# Mutations in a minibinder against a Bifidobacterium longum ATPase

The target was an AAA superfamily ATPase from Bifidobacterium longum.

Target sequence: MEGVYERHIKPVLHDFAGKPFEGLCREWMWRESAAGRLPFRARAVGRWWDRQDEIDVMAVDNASDAAIVGEGKFRNAPVDRSVLNLLRDRAARTGIGQRTYLLFSLGGFDQSLIDDAAASQSDVQLVGIDELFHE

Starting minibinder: NDDDENKLRARIKLETKDGDVQVAEQEFDDDVDISEGARIALNLGKHQAQAFLKRTGSDTATLTVDLSRPADIEKLKVELEILRKQ

Here is the predicted structure of the unmutated complex.
Amino acid sequence: MEGVYERHIKPVLHDFAGKPFEGLCREWMWRESAAGRLPFRARAVGRWWDRQDEIDVMAVDNASDAAIVGEGKFRNAPVDRSVLNLLRDRAARTGIGQRTYLLFSLGGFDQSLIDDAAASQSDVQLVGIDELFHE
Amino acid sequence: NDDDENKLRARIKLETKDGDVQVAEQEFDDDVDISEGARIALNLGKHQAQAFLKRTGSDTATLTVDLSRPADIEKLKVELEILRKQ
């Protein structure tokens, strides 16, 4: 099988009743990458999974062997380090060498994550409600 | 960018000859001008892939997938759809 595929697509109408929080995360990523505040221009963003693992929000730049990988939480509790640790483990299985991590939260972040993100040359960025709705 | 009427979404399922299965669902930034065609990296993990996405009509588009190592691939399934925001 050759690796080139082509589809001519007619519209499929969906009631898009799904996940408004994930949409906010994607829009934030498009906006921030276009502004040059992320490691590369992210033009396709979405979910990736295999038999074992899932990443909710992922973008790649093949030319630089880089990925932006993210996890979002809708709940009213702070995101903790275990969420980041799991995301790192999942992202490592992609085989992409350069990884930037995004944690999106409605309920804030615990102090250890805040400290990590504030460190010089951190590979983690925390995105809360204020950032998601900021113009 | 407020009331965007249509977004393109692709669902891509890749199976390798050694049994690895990966799936990606991704939306494309609506700032991407696809009238002349646009080359966009695809979220297929370690499988270096690019899409060439081009509008072919008022409600039609083509998506061509280029894989860097096609010899490793057993199957590739691609679905492209247009989503209307509500």

All structures and changes in binding described here were computed, and none was measured.

1. V23Q and F28M raised predicted affinity over the starting design. Position 23, in the binder's second strand, kept its backbone pairing and contact with target W49, while M28 only grazed target A44, where phenylalanine had rested. The binder shifted, loosening the hold of D29 and I40 on target R43 and bringing Q26 against target V45 and G46. That repositioning may explain the gain, though neither mutation was isolated. This candidate became the parent.

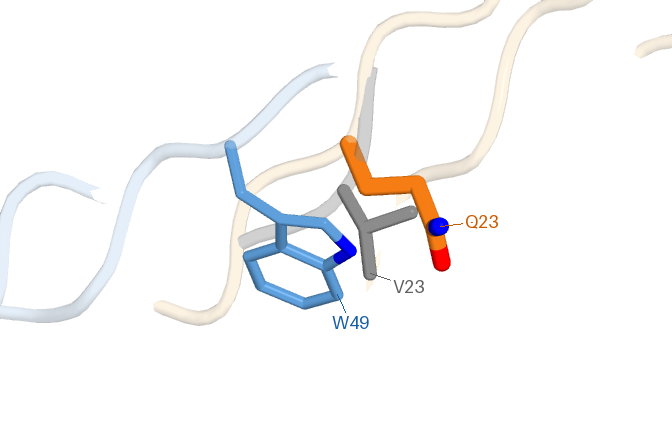
V23Q beside target W49, with the old side chain gray, the new one orange and target residues blue. These views use one predicted model apiece and draw its polar contacts as dashes; only those that persist from model to model count as bonds in the text.

2. With G37N, A38R and L63I, predicted affinity fell sharply. No reliable placement emerged. In the parent, loop residue G37 had hydrogen-bonded through its backbone to target N62, and A38 had nestled against target R43 and A44. Larger side chains may have crowded this patch. L63 had scarcely reached the target.

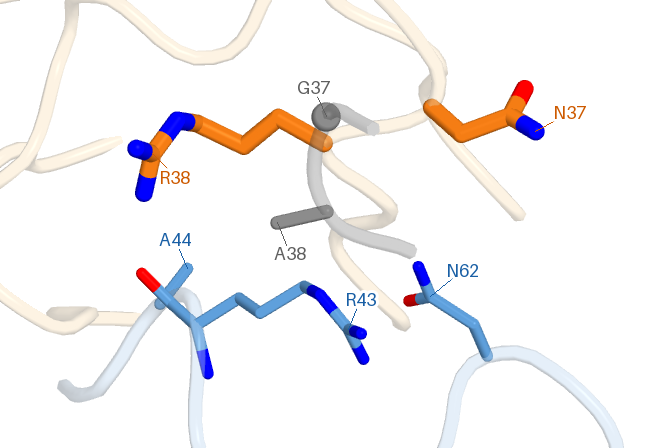
A38R and G37N overlaid on the parent's pose, near target R43, A44 and N62.

3. R39E and N43K brought a steep fall in predicted affinity. R39, in the third strand, had lain against target V60 and N62 and hydrogen-bonded to the backbone of D61 and S64; glutamate, which cannot donate such bonds, merely brushed target A44. K43 gained a salt bridge to target D65 but gave up asparagine's bonds to the target backbone at R93 and T94.

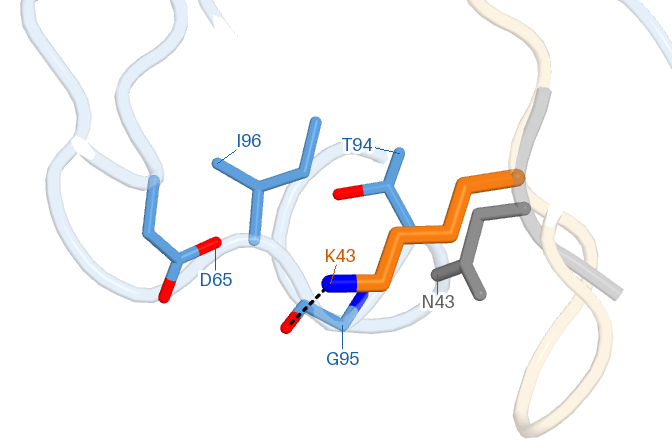
N43K with target D65, T94, G95 and I96, the parent overlaid on the new pose.

4. Predicted affinity dropped heavily with A24N, Q26F and L67F. The model found no dependable arrangement. Binder Q26 had hydrogen-bonded to the backbone of target G46 and M58, which a phenyl ring cannot do. A24 had only skirted the target, and L67 had made no lasting contact.

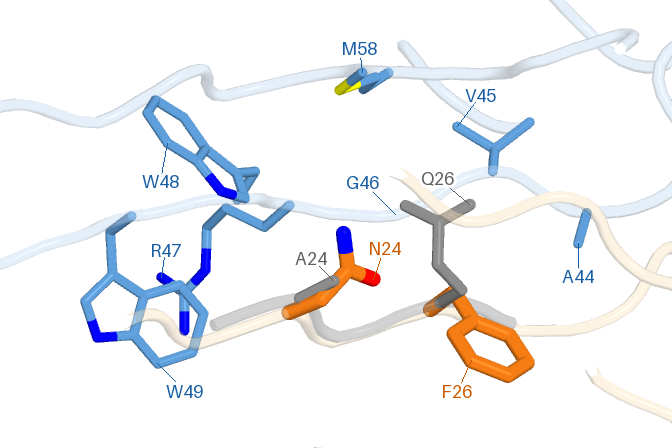
Q26F and A24N near target A44 through W49 and M58.

5. A24T, D29E and D59A lowered predicted affinity greatly. The binder's position became uncertain. Of the original residues, only loop residue D29 had made firm contact, against target W30. These modest substitutions offered no clear explanation for so large a loss.

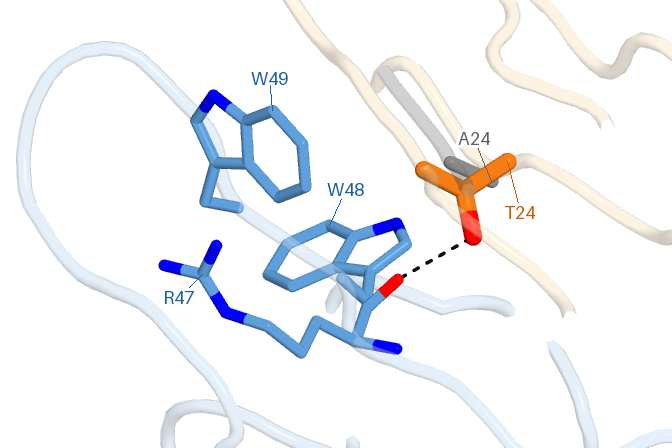
A24T beside target R47, W48 and W49.

6. The candidate carrying Q22V, N43K and V78A fell far below the parent in predicted affinity. It had no trustworthy binding geometry. Q22 had leaned on target W48 and hydrogen-bonded to the W49 backbone, a bond valine's side chain cannot supply. Lysine again replaced the asparagine that engaged target T94, while V78 had lacked a stable contact.

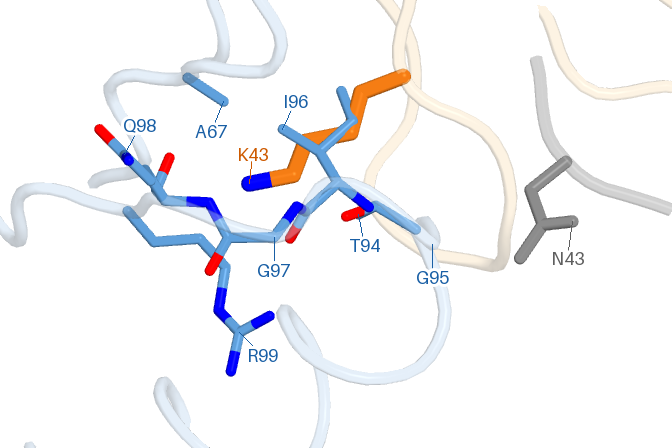
N43K overlaid on the parent's pose, near target T94 through R99.

7. D31N, R39K and L63M produced a large fall in predicted affinity. The complex could not be modelled with confidence. Binder D31 and L63 had been peripheral, which pointed suspicion at R39. Lysine kept the charge, but perhaps could not reproduce the branched guanidinium group's bonds to the target backbone at D61 and S64.

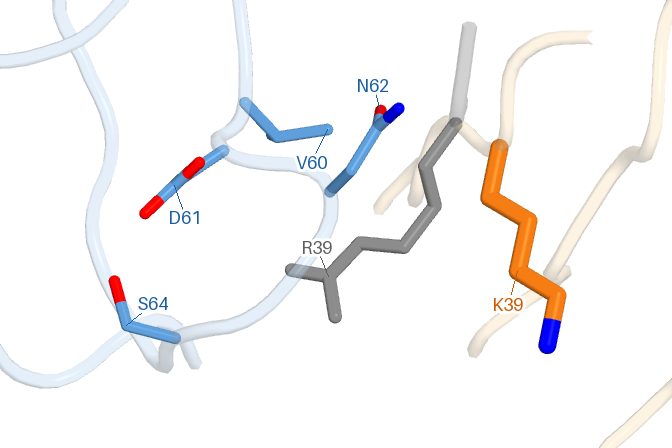
R39K overlaid on the parent's pose, with target V60, D61, N62 and S64.

8. After G19S, Q22F and D66L, predicted affinity was much lower. No convincing complex formed. Binder G19 had made a backbone hydrogen bond to target R51, possibly aided by glycine's flexibility, and phenylalanine removed the hydrogen-bonding side chain at 22. D66 had only brushed target M1.

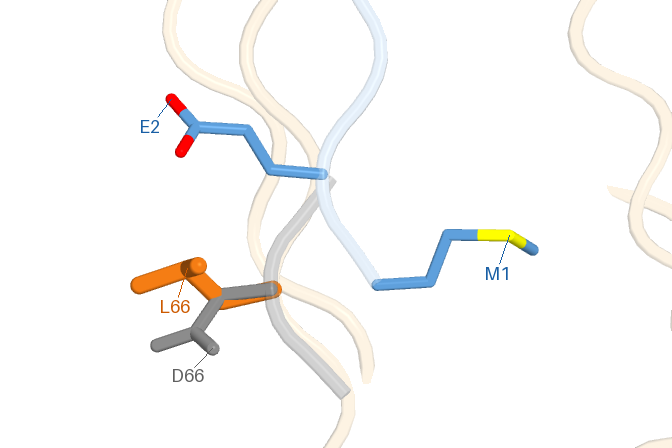
D66L overlaid on the parent's pose, near target M1 and E2.

9. E27D, L83Y and Q86R cut predicted affinity severely. Binder D27 preserved the salt bridge to target R26 and the backbone pairing with V45, but Y83 lost leucine's contact with target H14, and R86 found no partner. The binder moved, breaking the salt bridge from its K7 to target E27 and the bond from its G37 to target N62. The shorter acid may have pulled it out of position.

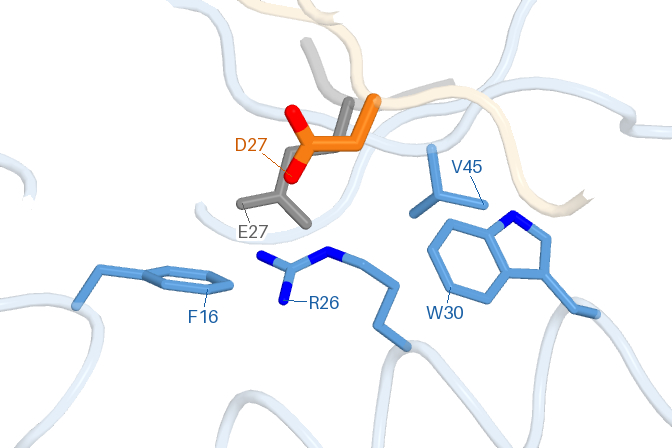
E27D among target F16, R26, W30 and V45.

10. Q22E and V65Y sent predicted affinity far down. The placement was unresolved. Glutamate matched the shape of binder Q22 but lacked its hydrogen-bond donor, a plausible handicap against the target W49 backbone. Tyrosine added bulk where V65 had just reached target G3.

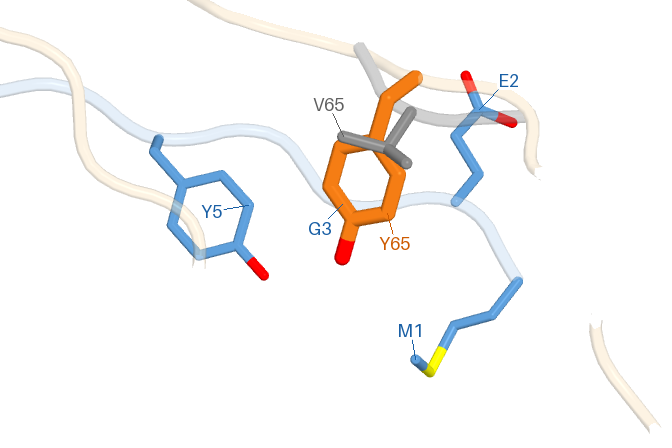
V65Y overlaid on the parent's pose, near target M1, E2, G3 and Y5.

11. Predicted affinity fell steeply with D29E and R39Y. Again the binder had no reliable position. The acid next to target W30 was lengthened, and a rigid ring replaced the arginine that had bonded to the target loop from D61 to S64. Either change could have been responsible.

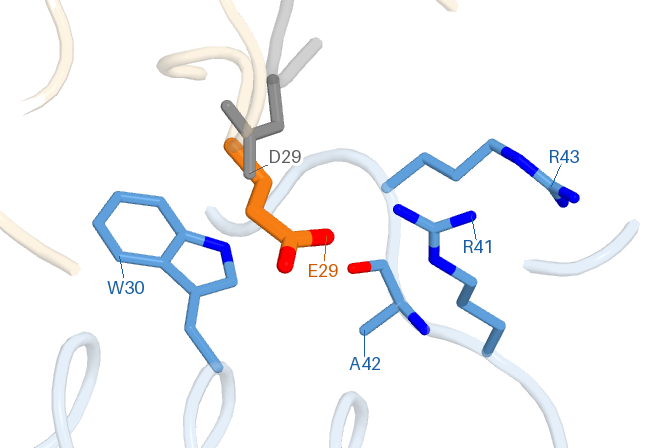
D29E near target W30, R41, A42 and R43.

12. M28N and L83M reduced predicted affinity by a wide margin. No credible docking resulted. Binder M28 had made only glancing contacts, and L83 had rested on target H14. A short polar residue at 28 might have unsettled the second strand, but the contacts did not establish a cause.

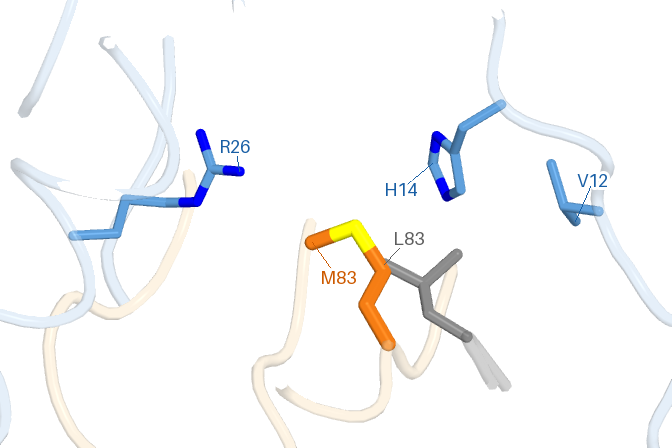
L83M overlaid on the parent's pose, with target V12, H14 and R26.

13. With E36R, A38Y and I40F came a large drop in predicted affinity. The binder shifted, and none of the new side chains held a lasting contact. E36 had formed a salt bridge with target R43, and A38 had fitted against that arginine and A44. Charge reversal and added bulk probably drove this segment away.

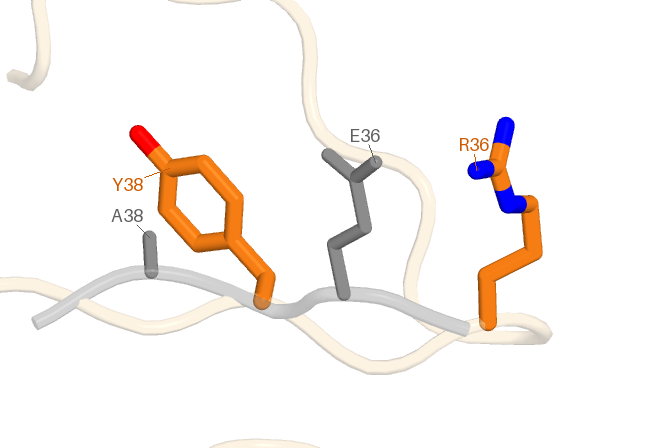
A38Y and E36R, the parent overlaid on the new pose, with no target residue near enough to draw.

14. E25A, D59A and V65I left predicted affinity far lower. The binding mode was indeterminate. Binder E25 had paired with the target R47 backbone, formed a salt bridge with its side chain and lain against W49. Alanine could offer the backbone but not the charge or reach. The other two positions had been marginal.

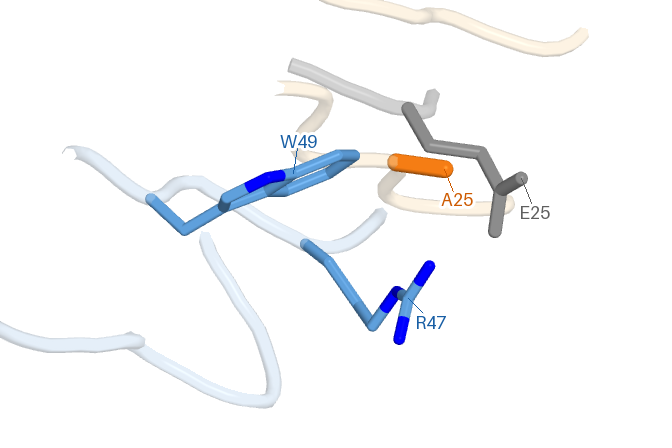
E25A overlaid on the parent's pose, beside target R47 and W49.

15. R11D, E25W and T64K caused a deep fall in predicted affinity. The model could not settle on a complex. Replacing binder R11 removed a positive charge near target R47, seemingly helpful, but tryptophan at 25 removed the acid that had paired with that arginine. T64 had lacked a consistent contact.

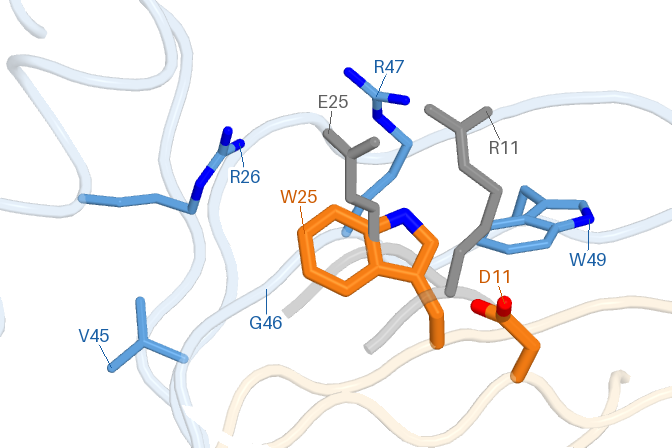
E25W and R11D near target R26, V45, G46, R47 and W49.

16. K7R, Q22R and D29P raised predicted affinity. Binder R22 kept glutamine's contact with target W48 and bond to the W49 backbone, and added a salt bridge to D50. Unlike valine, phenylalanine or glutamate, it remained a hydrogen-bond donor. In the first strand, R7 retained the salt bridge to target E27 and reached W30, despite approaching the like-charged R26. P29 still lay against target W30 and may have stiffened its loop. Credit could not be divided, and all three mutations passed into the new parent.

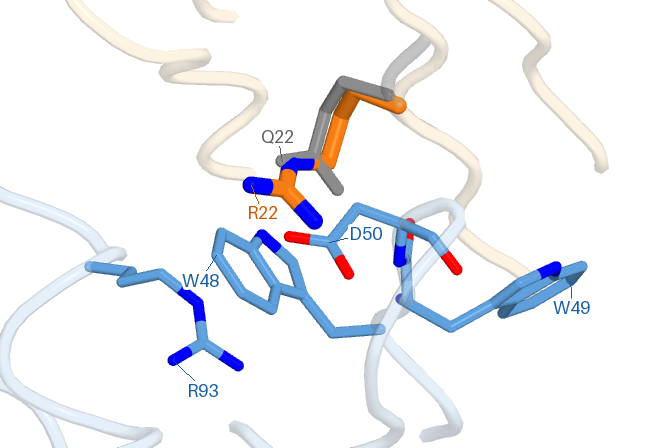
Q22R with target W48, W49, D50 and R93.

17. Q26F and N43K lowered predicted affinity sharply. Binder F26 touched more hydrophobic surface, including target M58 and V60, but forfeited glutamine's bonds to the backbone of G46, R47 and M58. K43 lost the bond to target T94, and the shifted binder lost its salt bridge to target R26. Nonpolar contact apparently could not replace these polar interactions.

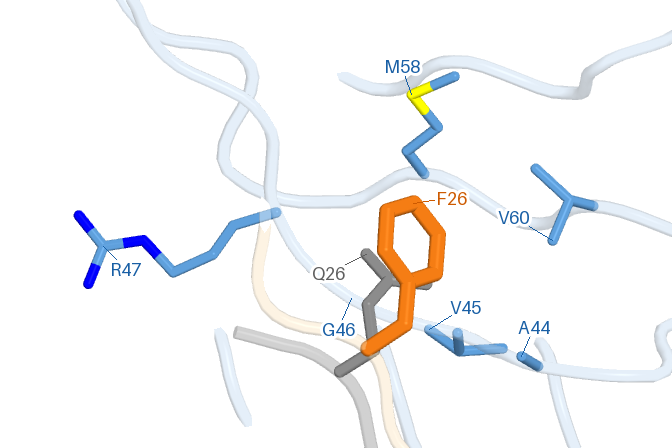
Q26F among target A44, V45, G46, R47, M58 and V60.

18. On introducing D30P, R39E and S58E, predicted affinity fell a long way. Binder P30 gained contact with target W30 and E58 stayed unengaged, but E39 abandoned arginine's network along target V60 to S64. The binder shifted and R22 parted from target D50. As in candidate 3, losing R39 was a likely contributor.

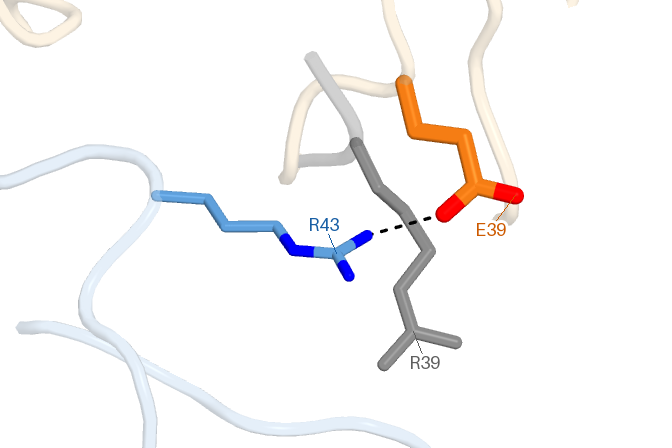
R39E near target R43, the parent overlaid on the new pose.

The best design was candidate 16, carrying K7R, Q22R, V23Q, F28M and D29P. Its predicted affinity was far above the starting design's, and its interface was modelled with confidence.

Final sequence: NDDDENRLRARIKLETKDGDVRQAEQEMPDDVDISEGARIALNLGKHQAQAFLKRTGSDTATLTVDLSRPADIEKLKVELEILRKQ

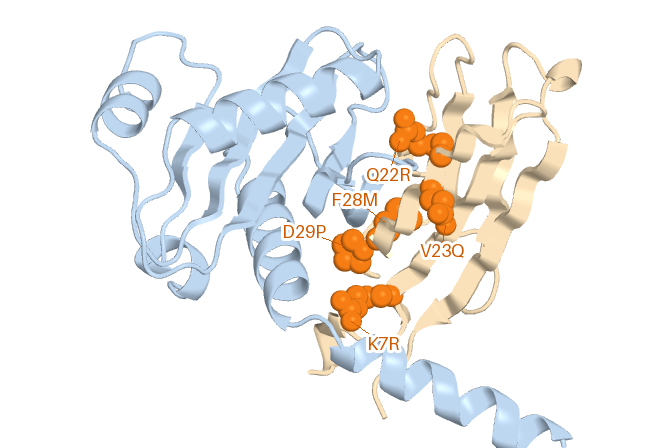
The final complex, with the target pale blue, the binder pale orange and side chains changed from the start as orange spheres.

The predictions favored a binder whose second strand paired, through positions 23, 25 and 27, with target W49, R47 and V45. Around that pairing they favored hydrogen-bond donors facing exposed target backbone: arginine at 22, which also reached target D50, glutamine at 26, arginine at 39 and asparagine at 43. Glutamates at binder 25, 27 and 36 suited target R47, R26 and R43, although the first of these salt bridges was absent from the final model. Arginine at binder 7 met target E27 and joined proline at 29 against target W30. Small residues at binder 19, 37 and 38 suited the close approaches to the target.

The predictions disfavored replacing those donors with aromatic or acidic residues, substituting lysine at 39 or 43, removing or shortening those glutamates, and adding bulk at 37 or 38. Because every candidate combined mutations, these preferences remained inferences about individual positions.